The target is a MaoC-like domain-containing protein from a Marinimicrobia bacterium. The site is a largely basic stretch of strand and loop, bordered by a helix and by hydrophobic side chains from other strands.

Target sequence: MDVKKSTYSVDDLTKKVGESLGISDWLEVTQDNINQFAAVTFDDYWIHTDPERVAKEGVFDTTIAHGFWTLSLLTYFNNQMGIWPSDTVSGLNYGLNKVRWMSPIPIGSRIRNHVVLKDIRKRGNSRFIATYLCTIEVEGTEKPAMVAEWLGMILTEPV

Starting antibody Fv: VH: EVQLVQSGAEVKKPGESLKISCQAFGYTFDEYDIEWIRQMPGQGLEWIGLIDPGMGIINYNENFKGQATLSADKSSSTAYLQWSSLKASDTAMYFCARGGDDYSPEGERDYWGQGTMVTVSS VL: DVVMTQTPLSLPVTPGEPASISCTSGQSLVRVHGNNYLHWYLQKPGQSPKLLIYKASNRASGVPDRFSGSGSGTDFTLKISRVEAEDVGVYFCSQDAYAPSTFGQGTKLEIK

Predicted structure:
Amino acid sequence: MDVKKSTYSVDDLTKKVGESLGISDWLEVTQDNINQFAAVTFDDYWIHTDPERVAKEGVFDTTIAHGFWTLSLLTYFNNQMGIWPSDTVSGLNYGLNKVRWMSPIPIGSRIRNHVVLKDIRKRGNSRFIATYLCTIEVEGTEKPAMVAEWLGMILTEPV
Amino acid sequence: EVQLVQSGAEVKKPGESLKISCQAFGYTFDEYDIEWIRQMPGQGLEWIGLIDPGMGIINYNENFKGQATLSADKSSSTAYLQWSSLKASDTAMYFCARGGDDYSPEGERDYWGQGTMVTVSS
Amino acid sequence: DVVMTQTPLSLPVTPGEPASISCTSGQSLVRVHGNNYLHWYLQKPGQSPKLLIYKASNRASGVPDRFSGSGSGTDFTLKISRVEAEDVGVYFCSQDAYAPSTFGQGTKLEIK
Repeated sequence: MDVKKSTYSVDDLTKKVGESLGISDWLEVTQDNINQFAAVTFDDYWIHTDPERVAKEGVFDTTIAHGFWTLSLLTYFNNQMGIWPSDTVSGLNYGLNKVRWMSPIPIGSRIRNHVVLKDIRKRGNSRFIATYLCTIEVEGTEKPAMVAEWLGMILTEPV
Repeated sequence: EVQLVQSGAEVKKPGESLKISCQAFGYTFDEYDIEWIRQMPGQGLEWIGLIDPGMGIINYNENFKGQATLSADKSSSTAYLQWSSLKASDTAMYFCARGGDDYSPEGERDYWGQGTMVTVSS
Repeated sequence: DVVMTQTPLSLPVTPGEPASISCTSGQSLVRVHGNNYLHWYLQKPGQSPKLLIYKASNRASGVPDRFSGSGSGTDFTLKISRVEAEDVGVYFCSQDAYAPSTFGQGTKLEIK
């Protein structure tokens, strides 16, 4: 999937602190996605991977997505939305301030990401660290599945 | 307590190379930039470039690309400036300084090394 | 490159008198959050430069309150309300709003 850039420069982005940067398209959460994540991360705990056991013994009606799978999708959602300023030479994952998983995501749900620019700061002459407040919505619910403060480093010159 | 300690003065001939060190004390080395600035005798200051030891990001002044090489060793909290093929006009005092970001006012080149005098003469 | 121009280049001052140094930039130094990325340094004889003022108007830790910075955009001023003998040295303005970082030529402050 190609990385989409915004129409605004990094200097323009500084004027958007406190504003929504947009909402992603919906993504369907499938058992196949979860099973693949379980396999590659060695986290095959039955609440994620065993629908029959969940139905009989679980607190939930269906299997649920891993919290860390949901977090890993931020790159997908944010690239789709064109989060990077137009003058970005390179965008880097810098870190996370806070992550809270607020509610489970059942298999078959649709989820999407809401992004608010919480802050941006300059480091050196050509590096900028943006704090994105990311809220994962589950279709048909008011309580978010996840809220995360994601830090992206924006390089405006070649290294 | 924050301190940058540079290697000692050097006397060089044209065409020789240079490697000077800047060892950091009293703070978390990989959370701040190290900037390099030189001062030719009786003259002003020239910015050579910076290194972010945490991310490994290096920015050079275009005038010194191909001549200056910046590096850092996180295990020893030491930054290095290397200079290839010195000229007499490279005679200068070479400083390292700590850089930071908007949330670290003490990182606006608030601490400088003592300087390394480099003399290039035939 | 952003050109930084200081005036005067030589500043003889009688102790106890005020001093003022001007710094102008070839383009605006205002960027993130309206900050002016203009800094002032003092290099005393035989020493490394030391930070006096950061982001145009903020005194660095340990800097006496007789030093003040002002200005915005392209025009900046460093003032010393009452010069003391220890203030002798070369004063530099510098910008780090844009790469490469650049410095003014320096202003040599001397006691008359």

Numbering is sequential along each chain and follows no antibody scheme. The site centers on target Asp119 through Phe128, including Arg121, Lys122, Arg123 and Arg127. None of these antibodies has been made or assayed, so all structures and binding effects are predictions. Each candidate is built on the best design so far, called the template, and compared with it.

## Candidate 1

The first replacement is light-chain Ala97 to Tyr in CDR-L3, where alanine only grazes target Lys122 and Asn125. Predicted affinity decreases sharply. No reliable binding geometry emerges, possibly because this position lacks room for an aromatic ring.

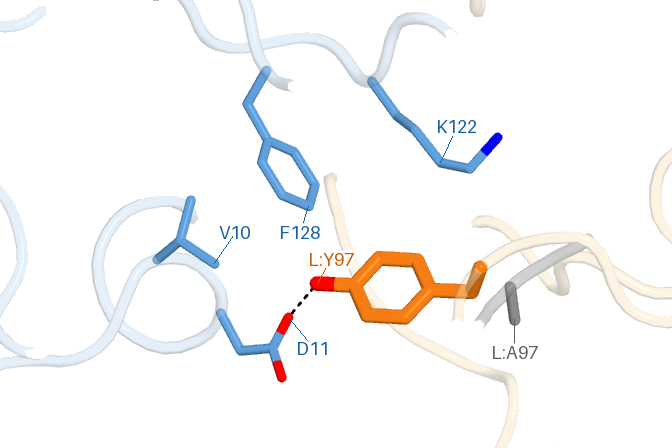
Light-chain Ala97 to Tyr, with the old side chain gray, the new one orange, and target Val10, Asp11, Lys122 and Phe128 blue. Here and below, any dashes link polar atoms that lie close in one sampled model; the text counts only contacts that most of the models share.

## Candidate 2

Heavy-chain Leu50 to Ser is paired with light-chain Tyr37 to Phe. The leucine brushes target Gly124, Asn125 and Arg127, while the tyrosine rests against target Lys122. The pair is expected to reduce affinity greatly, and the binding geometry is uncertain. Losing either the leucine's bulk or the tyrosine's hydroxyl could be responsible.

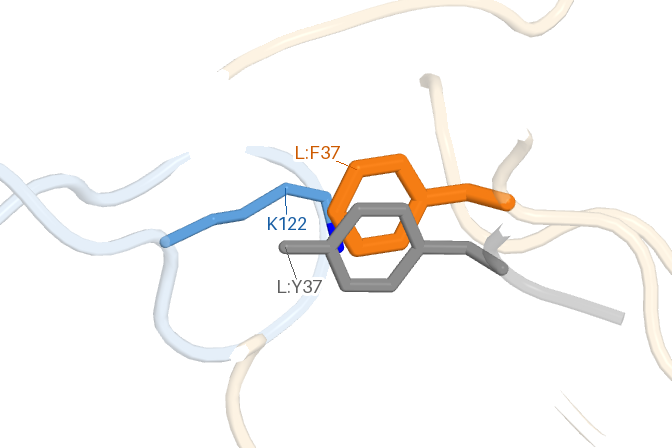
Light-chain Tyr37 to Phe beside target Lys122.

## Candidate 3

Heavy-chain Asp102 to Tyr alters a CDR-H3 residue that lies against target Arg121 and Lys122 and hydrogen-bonds to the Lys122 backbone. A large decrease in predicted affinity follows, with no dependable model of the complex. A bulky, neutral ring may be unable to fit where the small acid meets this basic strand.

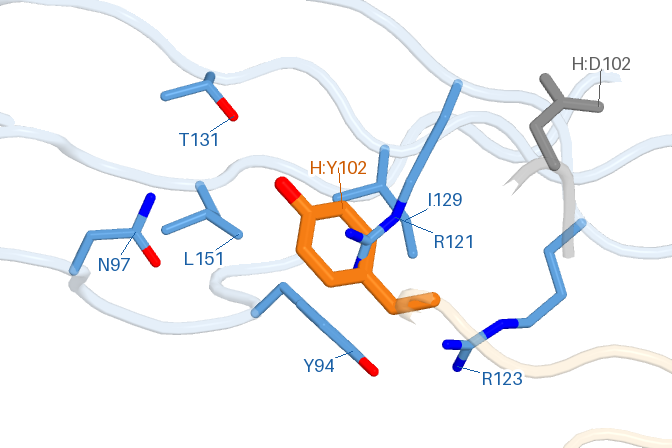
Heavy-chain Asp102 to Tyr, overlaid on the template's pose, with target residues including Tyr94, Arg121 and Arg123.

## Candidate 4

Light-chain Tyr98 to Pro replaces a residue in marginal contact with target Asp11 and Asn125. Predicted affinity is essentially unchanged, and the template stays. The proline's backbone accepts a hydrogen bond from target Asn125, and nearby gains include a salt bridge from light-chain Asp96 to target Lys122. The aromatic ring appears dispensable.

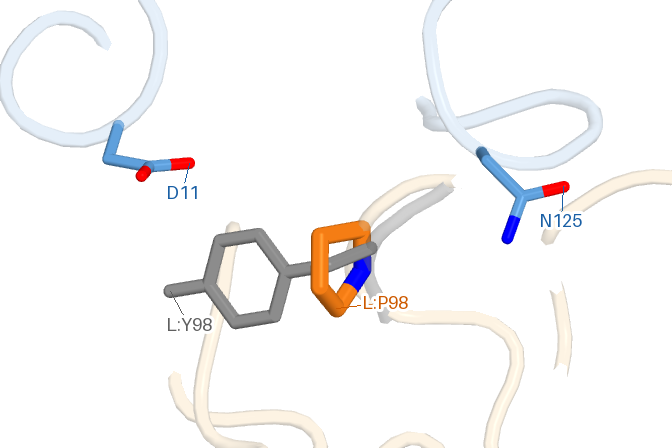
Light-chain Tyr98 to Pro near target Asp11 and Asn125.

## Candidate 5

Heavy-chain Leu50 to Asn revisits the CDR-H2 residue that skims target Gly124, Asn125 and Arg127. It is expected to leave affinity about the same and is not kept. Asparagine just reaches target Arg127, and light-chain Asp96 again pairs with target Lys122. This tolerance casts suspicion on the light-chain replacement in candidate 2, although serine need not behave like asparagine.

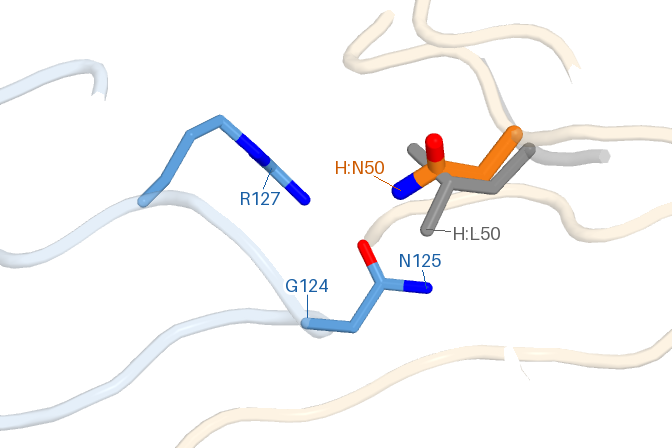
Heavy-chain Leu50 to Asn with target Gly124, Asn125 and Arg127.

## Candidate 6

This candidate combines heavy-chain Asp102 to Glu and Tyr103 to Phe. The aspartate holds the backbone of target Lys122, the tyrosine hydrogen-bonds to target Asp119, and both touch target Arg121. Predicted affinity decreases. Glutamate makes only glancing contacts, phenylalanine makes no lasting ones, and heavy-chain Asp101 loses its salt bridge to target Arg121. Two conservative replacements together seem enough to loosen CDR-H3.

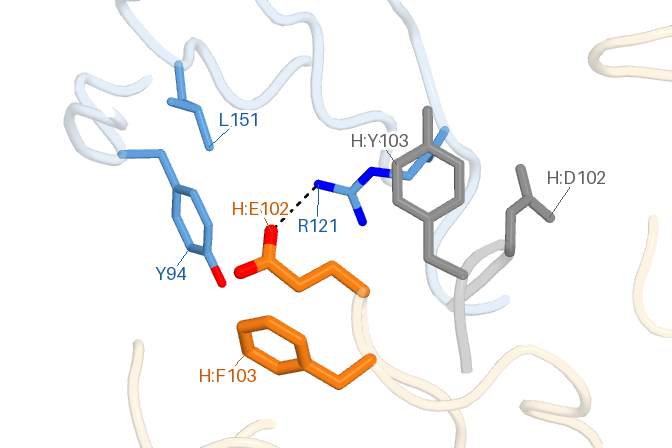
Heavy-chain Asp102 to Glu and Tyr103 to Phe, with the template overlaid on the new pose, near target Tyr94, Arg121 and Leu151.

## Candidate 7

Heavy-chain Ile57 to Thr changes a CDR-H2 side chain that leans on target Arg127. The replacement is expected to reduce affinity. Threonine scarcely reaches target Leu92 and Arg127, and light-chain Ala99 loses its packing with target Asn125. New polar contacts elsewhere apparently cannot make up for the lost nonpolar surface.

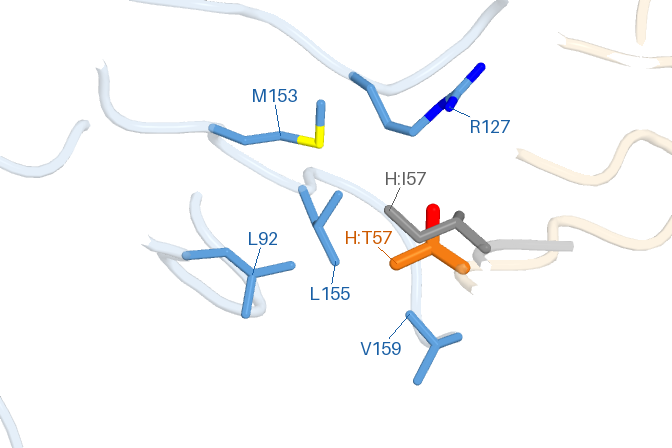
Heavy-chain Ile57 to Thr among target Leu92, Arg127, Met153, Leu155 and Val159.

## Candidate 8

Light-chain Tyr37 to Asn accompanies light-chain Tyr98 to Ala. The first ring lies against target Lys122, while the second grazes target Asp11 and Asn125. Predicted affinity decreases steeply, and the antibody cannot be placed with confidence. Since position 98 tolerates proline, lost packing at position 37 is the likelier cause, though no candidate isolates it.

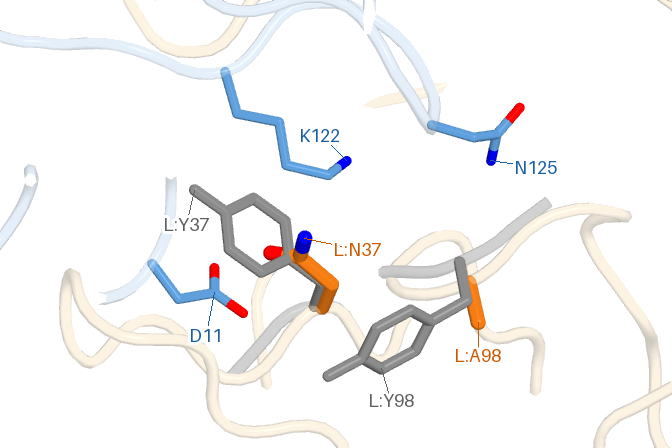
Light-chain Tyr37 to Asn and Tyr98 to Ala, overlaid on the template's pose, with target Asp11, Lys122 and Asn125.

## Candidate 9

Heavy-chain Asp101 to Thr comes with light-chain Ala99 to Ser. The aspartate forms salt bridges with target Arg121 and Arg123, and the alanine touches target Asn125. Predicted affinity holds roughly steady, so neither is retained. Threonine meets target Lys122, serine hydrogen-bonds to target Asn125, and heavy-chain Tyr103 trades its hydrogen bond for broader packing. These gains may offset the missing salt bridges.

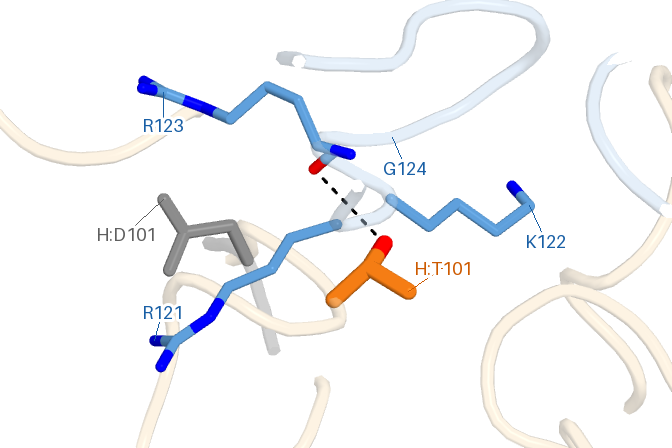
Heavy-chain Asp101 to Thr beside target Arg121, Lys122, Arg123 and Gly124.

## Candidate 10

The replacements are heavy-chain Gly54 to Glu and Tyr103 to Glu. The glycine has no stable target contact, whereas the tyrosine hydrogen-bonds to target Asp119 and lies against target Arg121. Predicted affinity increases, and this candidate becomes the template.

Heavy-chain Glu54 forms a salt bridge with target Arg123 and both touches and hydrogen-bonds to target Tyr94. Heavy-chain Glu103 forms a salt bridge with target Arg121. Better charge complementarity probably explains the gain, but neither replacement can be credited alone.

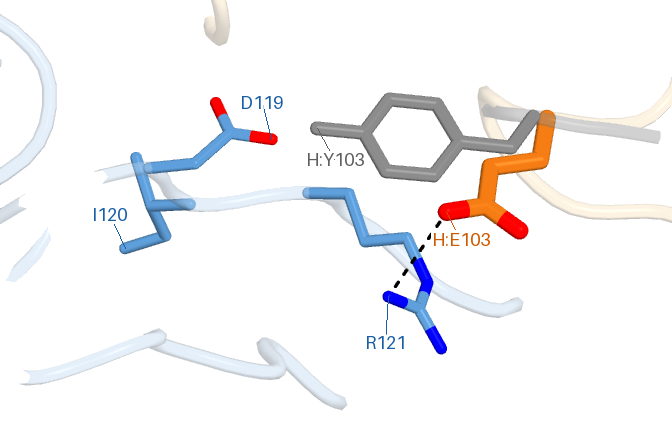
Heavy-chain Tyr103 to Glu with target Asp119, Ile120 and Arg121.

## Candidate 11

Heavy-chain Asp102 to Ser is combined with light-chain Ser101 to Gln. The aspartate bonds to the backbone of target Lys122, and the light-chain serine lightly touches target Asn125. Together they are expected to reduce affinity. Glutamine gains a hydrogen bond to target Asn125, and the new serine keeps one to the Lys122 backbone. However, the backbone-to-backbone bond disappears, as do the links from heavy-chain Asp101 to target Arg123 and heavy-chain Asn59 to target Ser126. These losses plausibly outweigh the gains.

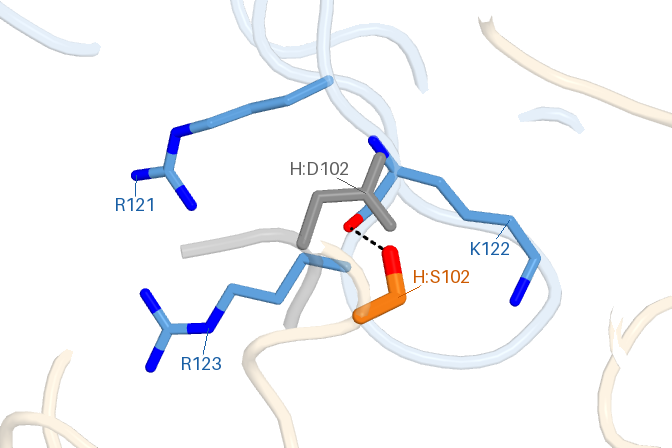
Heavy-chain Asp102 to Ser next to target Arg121, Lys122 and Arg123.

## Candidate 12

Light-chain Val32 to Lys changes a CDR-L1 residue nestled against target Thr14, Ile120 and Phe128. The predicted decrease in affinity is large, and no trustworthy pose is found. A long, charged side chain probably suits this mostly nonpolar patch poorly.

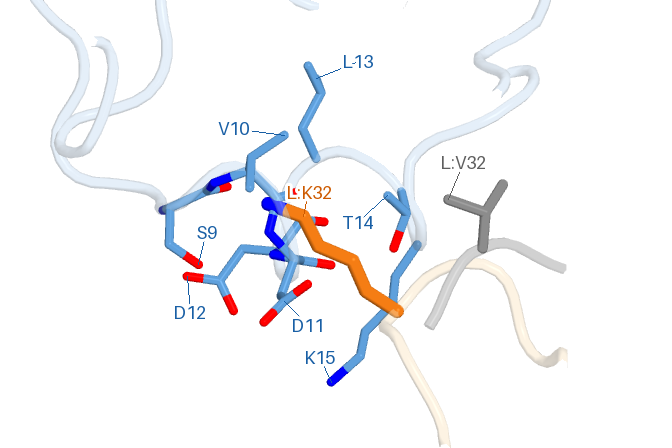
Light-chain Val32 to Lys, overlaid on the template's pose, beside target Ser9 through Lys15.

## Candidate 13

Heavy-chain Asp33 to Tyr and Glu103 to Gln replace the salt-bridge partners of target Arg127 and Arg121, respectively. This combination is expected to reduce affinity substantially. The complex is too uncertain to assign contacts. Removing two negative charges may be the cause, as may the added bulk of tyrosine.

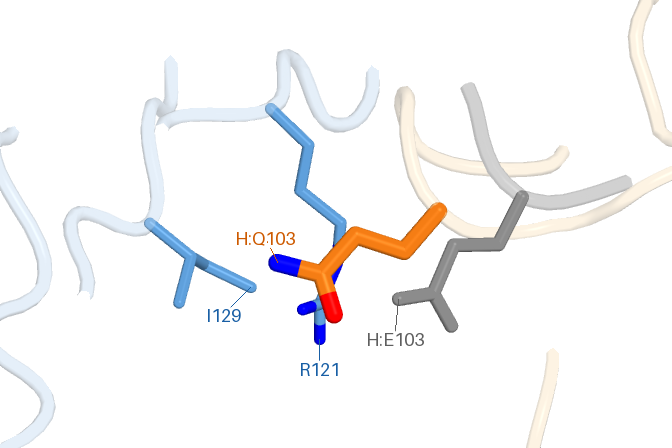
Heavy-chain Glu103 to Gln, overlaid on the template's pose, with target Arg121 and Ile129.

## Candidate 14

Heavy-chain Pro53 to Ile alters a CDR-H2 residue with no persistent target contact. It is expected to enhance affinity and joins the template. Isoleucine makes no steady contact either, although heavy-chain Asp52 now packs against target Arg127 and light-chain Ser101 hydrogen-bonds to target Asn125. Direct contacts do not explain the result; perhaps removing proline lets the loop settle differently.

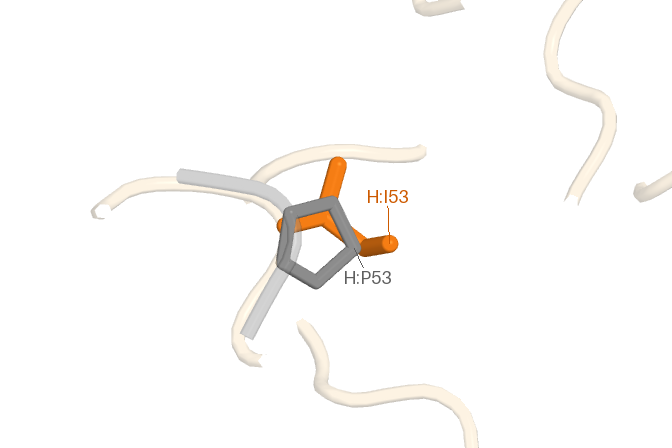
Heavy-chain Pro53 to Ile, with no target residue near enough to draw.

## Candidate 15

Light-chain Val32 to Tyr returns to the valine that sits against target Thr14, Ile120 and Phe128. Predicted affinity decreases greatly, leaving no credible binding geometry. Tyrosine and lysine are both larger and more polar than valine, which suggests that this patch needs a compact hydrophobic partner.

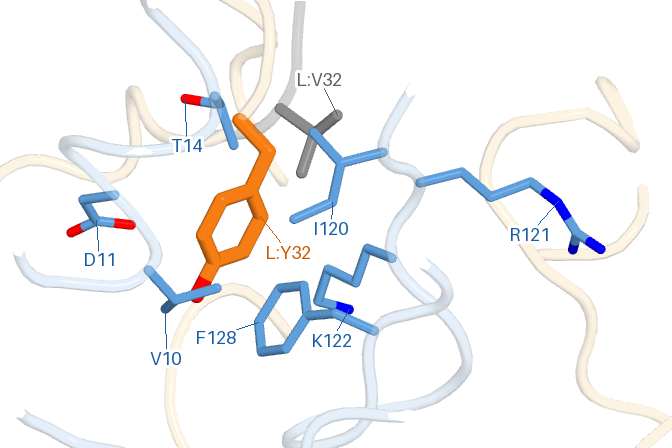
Light-chain Val32 to Tyr with target residues including Asp11, Thr14, Ile120 and Phe128.

## The resulting design

Candidate 14 is the best overall. It carries heavy-chain Pro53 to Ile, Gly54 to Glu and Tyr103 to Glu, and its predicted affinity is far above that of the starting antibody.

Final sequence: VH: EVQLVQSGAEVKKPGESLKISCQAFGYTFDEYDIEWIRQMPGQGLEWIGLIDIEMGIINYNENFKGQATLSADKSSSTAYLQWSSLKASDTAMYFCARGGDDESPEGERDYWGQGTMVTVSS VL: DVVMTQTPLSLPVTPGEPASISCTSGQSLVRVHGNNYLHWYLQKPGQSPKLLIYKASNRASGVPDRFSGSGSGTDFTLKISRVEAEDVGVYFCSQDAYAPSTFGQGTKLEIK

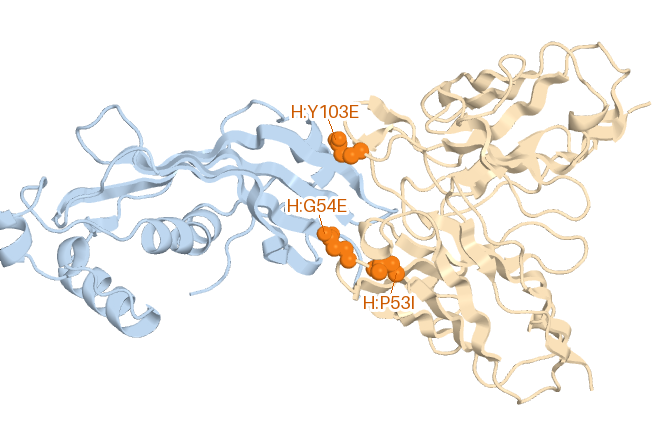
The final complex, with the target pale blue, the antibody pale orange, and side chains that differ from the start as orange spheres.

The predictions favor an acidic heavy-chain surface facing the target's arginines. Heavy-chain Asp33 and Asp52 pair with target Arg127, while heavy-chain Asp52, Glu54 and Asp101 pair with target Arg123. Asp101 also reaches target Arg121, though it appears replaceable in one pairing. Heavy-chain Glu103 touches target Arg121, but in the final model it lacks the salt bridge and lies near the like charge of target Asp119. Heavy-chain Asp102 holds the target Lys122 backbone, and every candidate that replaces it has lower predicted affinity.

Around these charges, the models favor hydrophobic packing: heavy-chain Met55 on target Tyr94 and Met153, heavy-chain Ile57 on target Arg127 and Leu155, and compact light-chain Val32 on target Thr14, Ile120 and Phe128. Light-chain Arg31 and His33 supply polar partners for target Asp11 and Asp119, and isoleucine is preferred to proline at heavy-chain position 53. The predictions argue against bulky side chains at light-chain positions 32 and 97 and a small polar one at heavy-chain position 57. On the weaker evidence of paired replacements, they also favor keeping light-chain Tyr37 and heavy-chain Asp33.